Student: The target is a bacterial protein of the DUF1428 family, or possibly one domain of it, and the binder is a nanobody.

Target sequence: MSQYFDAFVIPVPRANLETYKRISKEWGNAHLRHGALYFSDSISDDAKSGKITSFPQAVQLKDDEVIALGWVVYRNKEDRDRISKAVMEDPQLKESMDPSKMPFDGKRMFWGGFESIIGLAGGR

Starting nanobody: EVQLVESGGGLVQAGGSLGLSCSASGLILSEYINGWYRQAPGKQREFVARIYRSGDTDYADTVKGRFTISRDNAKNTVYLQMNSLKPEDTAVYYCSSFGPPFQAYWGQGTLVTVSS

This is the structural model for those sequences.
Amino acid sequence: MSQYFDAFVIPVPRANLETYKRISKEWGNAHLRHGALYFSDSISDDAKSGKITSFPQAVQLKDDEVIALGWVVYRNKEDRDRISKAVMEDPQLKESMDPSKMPFDGKRMFWGGFESIIGLAGGR
Amino acid sequence: EVQLVESGGGLVQAGGSLGLSCSASGLILSEYINGWYRQAPGKQREFVARIYRSGDTDYADTVKGRFTISRDNAKNTVYLQMNSLKPEDTAVYYCSSFGPPFQAYWGQGTLVTVSS
């Protein structure tokens, strides 16, 4: 079976990065507790605008924002569906699952599920 | 396109009842945490009620015993039944759907005014 992952792209105000990192860590830990293989969240450093499309254009990035790019890796889609449900009901997250306290404009974020077609690992 | 549309707001006398509904298109509400939030003039938006994917519910202390959240999966609609209304319940009420990864969808809001 191919691994499966969710990816998300979020415009995060620079002023809110500490709050965003805390929330992201809580979400990531919840996914790992319920059996996800990996969770990562990163902020943009070298994401240039393009003529037709780019990461900044995809989220209508404002001057005071950075782009968060994150993903969760699962063993397969069945695990992703099960783990996502379990995270949504995790009692340790009830306070963190308040959409009115999210430190970014959710209308400009996007996400999706992906089935891995190639998985290669390099040396460390 | 995801849309959440609230309806049912209006003017009601203190002690009265009002039912709000939130219809969704572009998503299946039962796959998300659904909730109601409210914002009075000059105040921050505050939590009112939430229903989890499991059907379990949570309420703000200020509305417990008076408000009931429910979901009709066949109609893809979430409801808020508000009983024993007080002037302090006057606010714009927003429906919300929330899920991983940090996805929040909001309706445009419906005004509820409770008069003395």
């Amino acid at each position: 079976m191919s691994q499966y992952f969710d990816a998300f792209v979020i415009p995060v105000p620079r002023a809110n990065l500490e709050t965003y990192k805390r929330i992201s860590k809580e979400w990531g830990n919840a996914h790992l507790r319920h059996g996800a293989l990996y969770f990562s969240d990163s902020i943009s450093d070298d994401a240039k605008s393009g003529k037709i499309t780019s990461f900044p254009q995809a989220v209508q990035l404002k001057d005071d924002e950075v782009i968060a790019l994150g993903w969760v890796v699962y063993r397969n889609k069945e695990d992703r569906d099960r783990i996502s449900k379990a995270v949504m009901e995790d009692p340790q997250l009830k306070e963190s699952m308040d959409p009115s306290k999210m430190p970014f404009d959710g209308k400009r974020m996007f996400w999706g599920g992906f089935e891995s077609i190639i998985g290669l690992a390099g040396g460390r | 396109e995801v849309q959440l549309v609230e309806s049912g707001g209006g003017l009601v006398q203190a002690g009265g009842s009002l039912g709000l509904s939130c219809s969704a298109s572009g998503l299946i509400l039962s796959e998300y945490i659904n909730g109601w939030y409210r914002q009075a003039p000059g105040k921050q938006r505050e939590f009112v009620a939430r229903i989890y994917r499991s059907g379990d519910t949570d309420y703000a202390d200020t509305v417990k015993g008076r408000f009931t959240i429910s979901r009709d999966n066949a109609k893809n609609t979430v409801y808020l039944q508000m009983n024993s209304l007080k002037p302090e319940d006057t606010a714009v009420y927003y429906c919300s759907s929330f899920g991983p990864p940090f996805q929040a969808y909001w309706g445009q809001g419906t005004l509820v005014t409770v008069s003395s």

Where do they meet?

Tutor: On a largely hydrophobic site. Numbering sequentially along each chain, the nanobody's CDR3 loop lies against target Phe8, Trp27, Met102 and Trp111, while CDR1 and CDR2 approach Met88, and the framework meets Asp98 and Pro99. All structures and binding effects here are computed and would need confirming by experiment.

Student: Each round alters the current lead, initially that starting nanobody. What does Phe98Ile do in CDR3?

Tutor: Predicted binding is unchanged, so it is not kept. Isoleucine loses phenylalanine's contact with target Trp27 but still covers Met97, Pro99 and Met102, suggesting that a smaller hydrophobic group suffices.

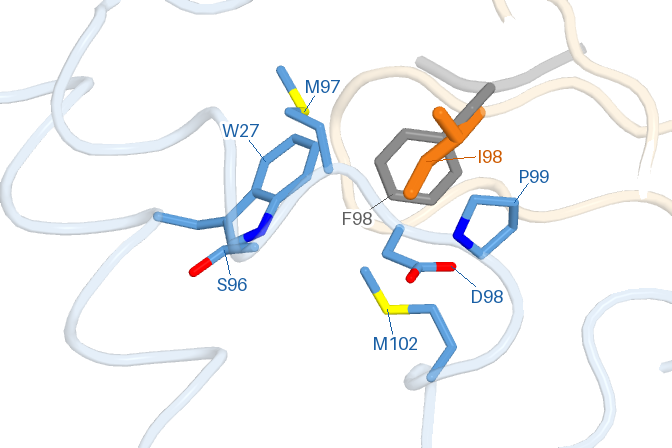
Phe98Ile near target Trp27, Met97 and Pro99, with the old side chain gray, the new one orange and target residues blue. The close-ups each come from a single predicted structure, whose polar contacts are dashed; the text follows the consensus of the predictions, so the two can differ.

Student: And Arg53Leu, in CDR2?

Tutor: It outperforms the start in silico and becomes the current lead. Arginine rests against target Lys85 and Met88; leucine keeps these and adds Glu89. Removing a positive charge beside the lysine, while retaining nonpolar packing, plausibly helps.

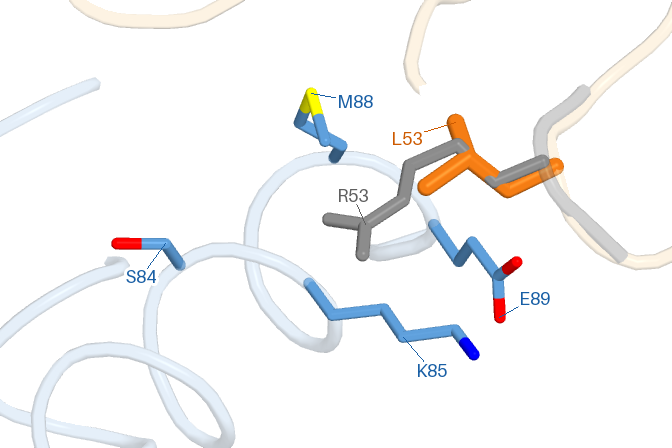
Arg53Leu beside target Lys85, Met88 and Glu89.

Student: What about Tyr52Gly + Leu53Ile in the same loop?

Tutor: The pair makes no appreciable difference to predicted binding, and the lead stays. Glycine gives up tyrosine's glancing contacts, isoleucine retains only target Met88, and binder Ser54 loses its hydrogen bond to target Glu89. New contacts from binder Pro100 to target Trp111 may compensate.

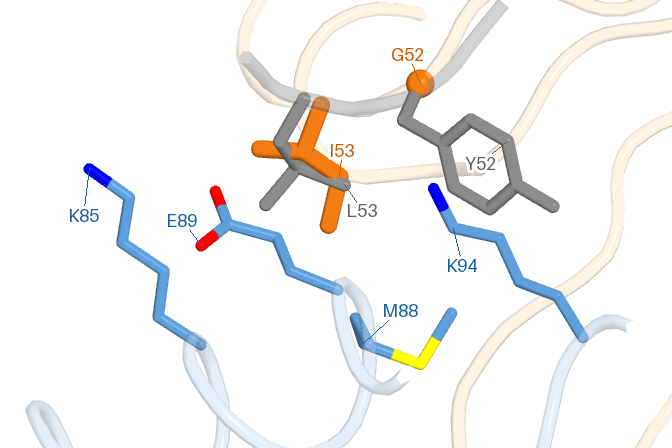
Tyr52Gly + Leu53Ile near target Lys85, Met88, Glu89 and Lys94.

Student: How does Phe98His + Gly99Lys fare in CDR3?

Tutor: It is a poorer predicted binder and is dropped. Histidine hydrogen-bonds to the backbone of target Ser96 but loses Trp27 and Met102. Lysine leans on target Met88, which glycine only grazes. Polar groups may suit this greasy surface badly, though either change could be responsible.

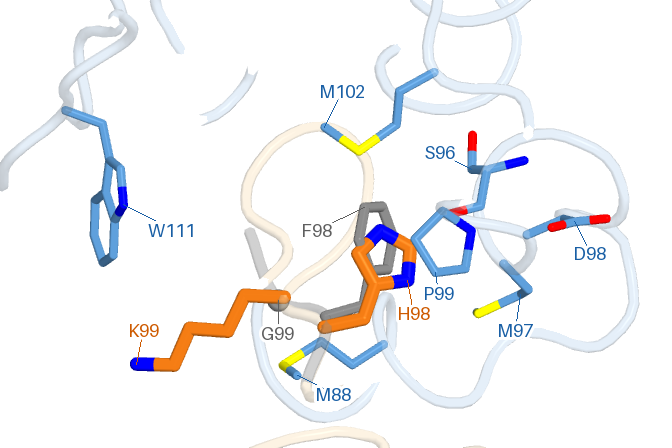
Phe98His + Gly99Lys near target Met88, Ser96, Met97 and Met102.

Student: What happens with Arg50Lys + Ser96Arg, in CDR2 and CDR3?

Tutor: This variant is expected to be a much weaker binder and is discarded. The original residues only brush the target, Arg50 at Lys94 and Asp98, the serine at Pro99. The variant cannot be placed reliably, so contacts offer no explanation.

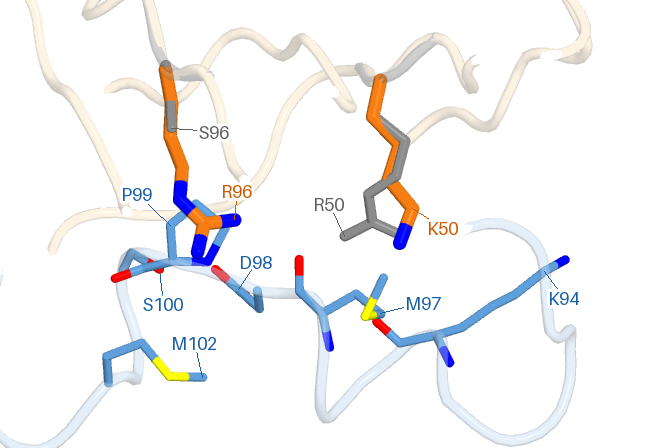
Arg50Lys + Ser96Arg laid onto the earlier design's pose, near target Lys94, Asp98 and Pro99.

Student: And Pro101Trp in CDR3?

Tutor: Predicted binding holds level, so proline stays. Tryptophan keeps proline's contacts with target Phe8 and Trp111 and extends to Asp6, His31, Phe39 and Val72, while binder Phe102 loses target Phe8. There is room for a large ring, but touching more residues need not pay.

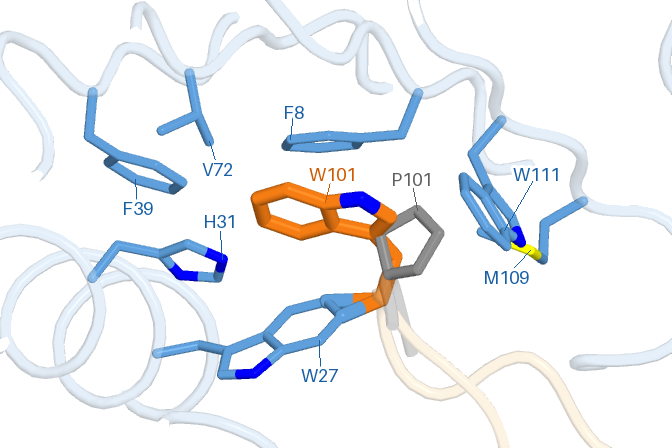
Pro101Trp among target Phe8, His31, Phe39, Val72 and Trp111.

Student: What about its neighbours, Pro100Tyr + Phe102Trp?

Tutor: This design is predicted to bind more tightly and takes over as the current lead. Tyrosine retains proline's contacts with target Trp27 and Met88, adds packing on Phe8, His31 and Ser84, and hydrogen-bonds to His31 and Tyr74. Tryptophan stays against target Ile23, Trp27, Met102 and Phe104, without phenylalanine's Phe8 and Ile10 contacts. A hydroxyl-bearing ring seems well matched to a partly polar pocket, but the changes share the credit.

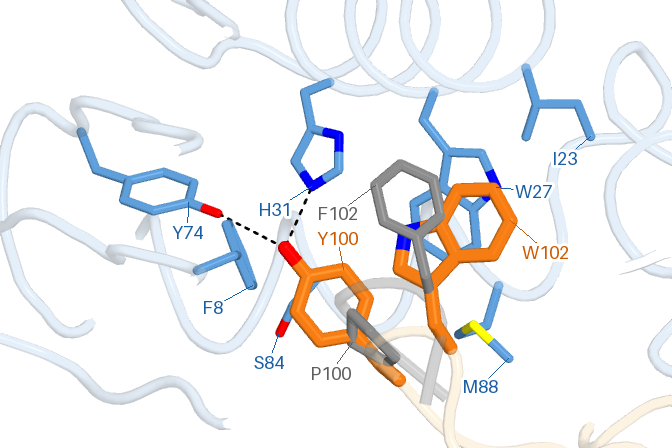
Pro100Tyr + Phe102Trp near target Ile23, Trp27, His31, Tyr74 and Met88.

Student: Further along CDR3, what does Gln103Glu do?

Tutor: It leaves predicted binding about where it is and is not adopted. Glutamine lies against target Trp111, whereas glutamate has no lasting partner. Binder Tyr100 picks up that tryptophan, perhaps covering the loss, though its hydrogen bond to target Tyr74 goes.

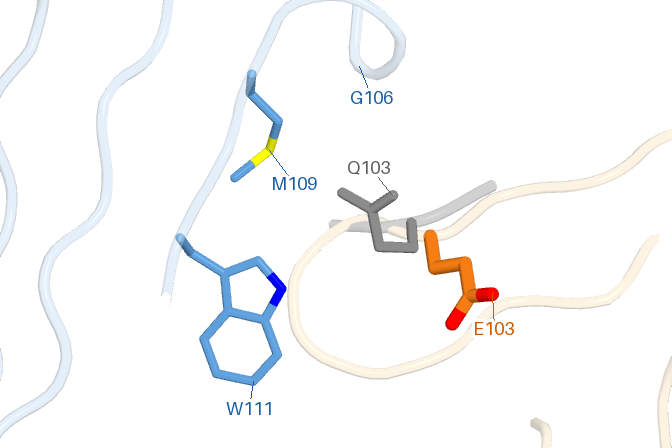
Gln103Glu near target Gly106, Met109 and Trp111.

Student: And Tyr52Gln + Ser54His in CDR2?

Tutor: The pair performs like the current lead in silico, so neither is kept. Glutamine, like tyrosine, only skims target Met88. Histidine packs against and hydrogen-bonds to target Glu89, replacing serine's backbone hydrogen bond, which looks like an even trade.

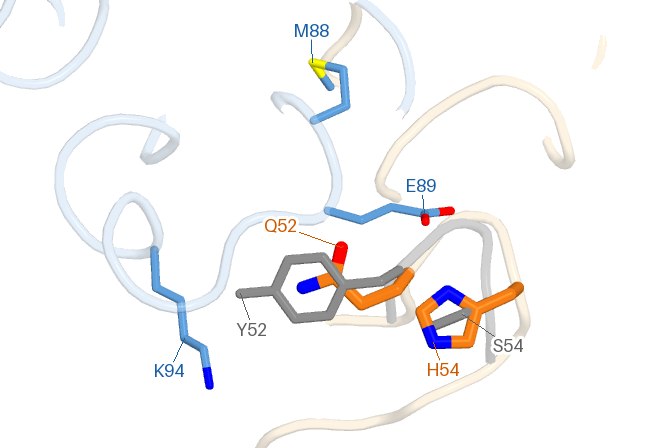
Tyr52Gln + Ser54His near target Met88, Glu89 and Lys94.

Student: What comes of Phe98Leu?

Tutor: Predicted binding is essentially unaltered, and phenylalanine remains. Leucine keeps target Met97 but loses Met88, Pro99 and Met102. As with isoleucine, the full reach of the ring appears dispensable in this setting.

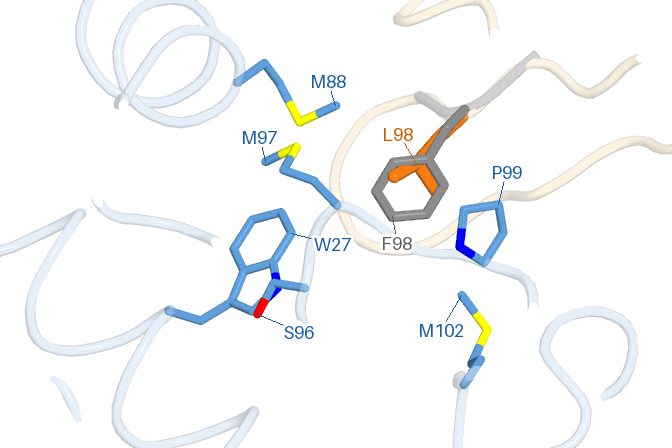
Phe98Leu near target Met88, Met97, Pro99 and Met102.

Student: How about Arg50Lys + Tyr52His?

Tutor: It is neither a better nor a poorer predicted binder, and the lead stands. Lysine loses arginine's faint contacts with target Lys94 and Met97, while histidine remains as peripheral as tyrosine. Tolerance of Arg50Lys here casts suspicion on Ser96Arg in the earlier pair, without proving it responsible.

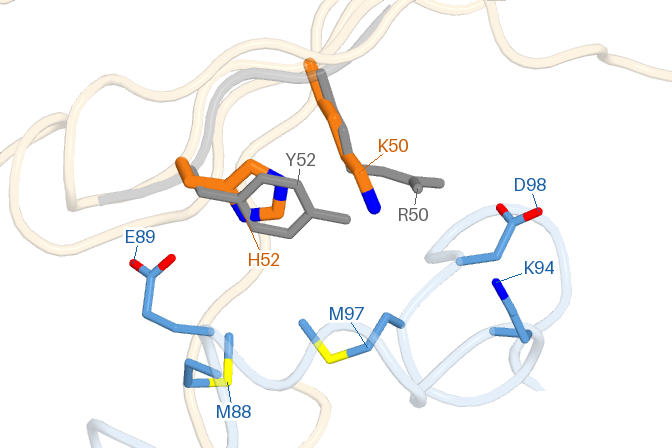
Arg50Lys + Tyr52His near target Met88, Glu89, Lys94 and Met97.

Student: What does Leu53Asp + Pro101Tyr give?

Tutor: It underperforms in silico and is set aside. In this lead, leucine just grazes target Glu89. Aspartate forms a salt bridge with target Lys85 but sits close to the like-charged Glu89, which also loses its hydrogen bond from binder Ser54. Tyrosine keeps target Phe8 and trades Trp111 for Trp27 and Phe39. Repulsion or the ring's placement could each be costly.

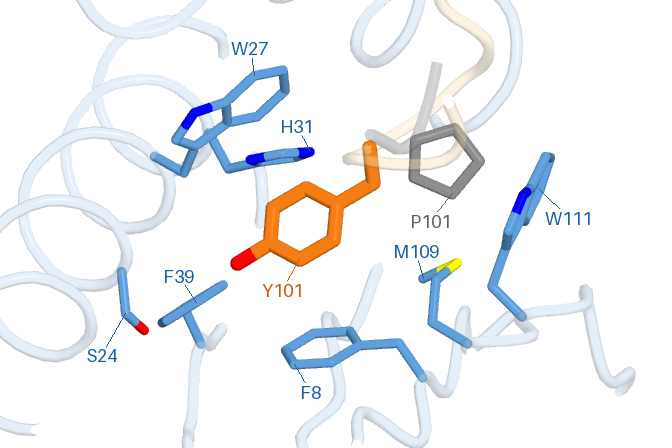
Pro101Tyr among target Phe8, Trp27, Phe39 and Trp111.

Student: And Asp56Ser + Pro101Phe?

Tutor: Predicted binding is improved, making this the current lead. Neither residue at CDR2 position 56 holds a steady contact. Phenylalanine preserves target Phe8 and Trp111 and adds Asp6 and Val72, while binder Arg50 and Tyr52 engage target Met97. The ring may fit this strand surface well, but tryptophan's extra contacts bring no gain, and removing aspartate's charge could also matter.

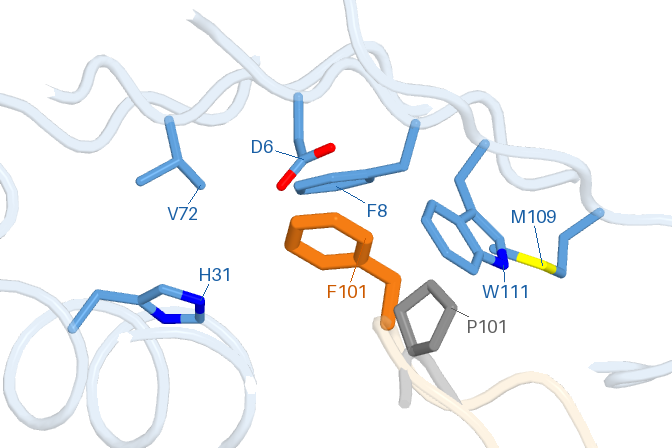
Pro101Phe against target Asp6, Phe8, Val72 and Trp111.

Student: What follows from Phe98Ile + Tyr105Phe in CDR3?

Tutor: The variant is predicted to bind more weakly and is not carried forward. Isoleucine again loses target Trp27, and position 105, without its hydroxyl, leaves target Lys107. Binder Arg50 and Tyr52 also release target Met97. Phe98Ile alone is neutral in the starting design, which points toward Tyr105Phe, although the loop has since changed.

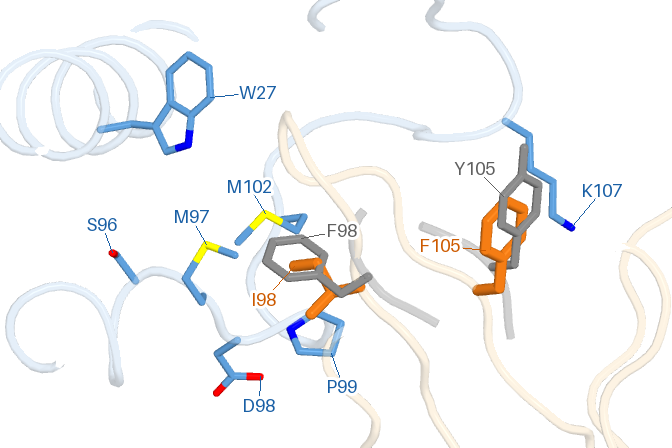
Phe98Ile + Tyr105Phe near target Trp27, Met97, Met102 and Lys107.

Student: And Gln103Tyr?

Tutor: Predicted binding is sharply reduced, so glutamine stays. It now rests on target Met109, whereas tyrosine meets Gly106. Binder Phe98 also loses target Met102, and binder Tyr37 loses target Asp98. Since similarly sized glutamate is tolerated without a steady contact, the ring's bulk may be the problem.

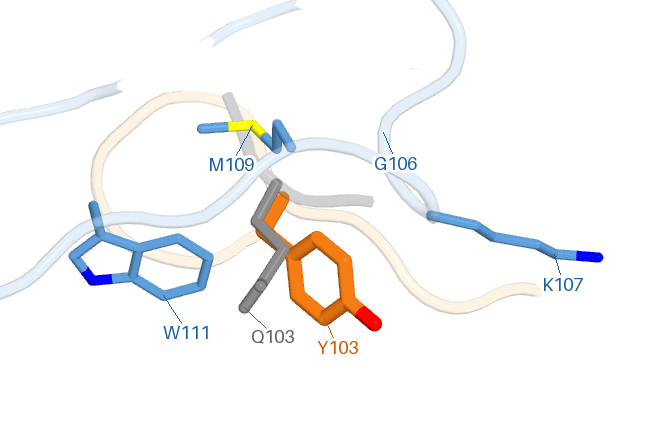
Gln103Tyr near target Gly106, Lys107, Met109 and Trp111.

Student: What about Ile28Thr in CDR1?

Tutor: Predicted binding is unaffected, and the change is not kept. Neither side chain has a stable contact with the target, which probably explains the indifference.

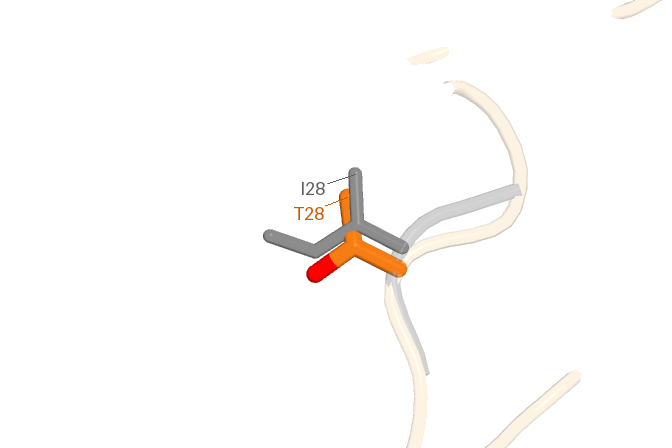
Ile28Thr, with no target residue close enough to be drawn.

Student: Which design is best overall?

Tutor: The one carrying Arg53Leu + Asp56Ser + Pro100Tyr + Pro101Phe + Phe102Trp. It is expected to be a far stronger binder than the start, and its interface is predicted with confidence.

Final nanobody: EVQLVESGGGLVQAGGSLGLSCSASGLILSEYINGWYRQAPGKQREFVARIYLSGSTDYADTVKGRFTISRDNAKNTVYLQMNSLKPEDTAVYYCSSFGYFWQAYWGQGTLVTVSS

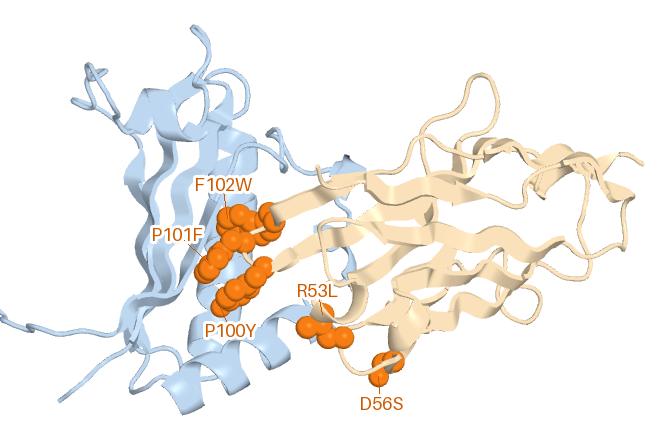
The whole final complex, with the target pale blue, the binder pale orange and side chains that differ from the start as orange spheres.

Student: So what does this target want from a binder?

Tutor: The predictions favor an aromatic CDR3 core, though its residues arrive in paired changes. Binder Tyr100 combines packing with hydrogen bonds to target His31 and Tyr74. Binder Phe101 covers target Phe8, Val72 and Trp111, and binder Trp102 fills the hydrophobic patch around target Ile23, Trp27, Met102 and Phe104. Binder position 98 suits a hydrophobic side chain against target Met97, with phenylalanine the safest.

Around that core, they favor uncharged leucine at binder position 53, a modestly sized residue at 103 and keeping Tyr105 beside target Lys107. Binder positions 28, 52 and 54 appear tolerant. They most clearly disfavor tyrosine at 103 and, on evidence from pairs only, arginine at 96, polar or charged residues at 98 and 99, and aspartate at 53 beside target Glu89.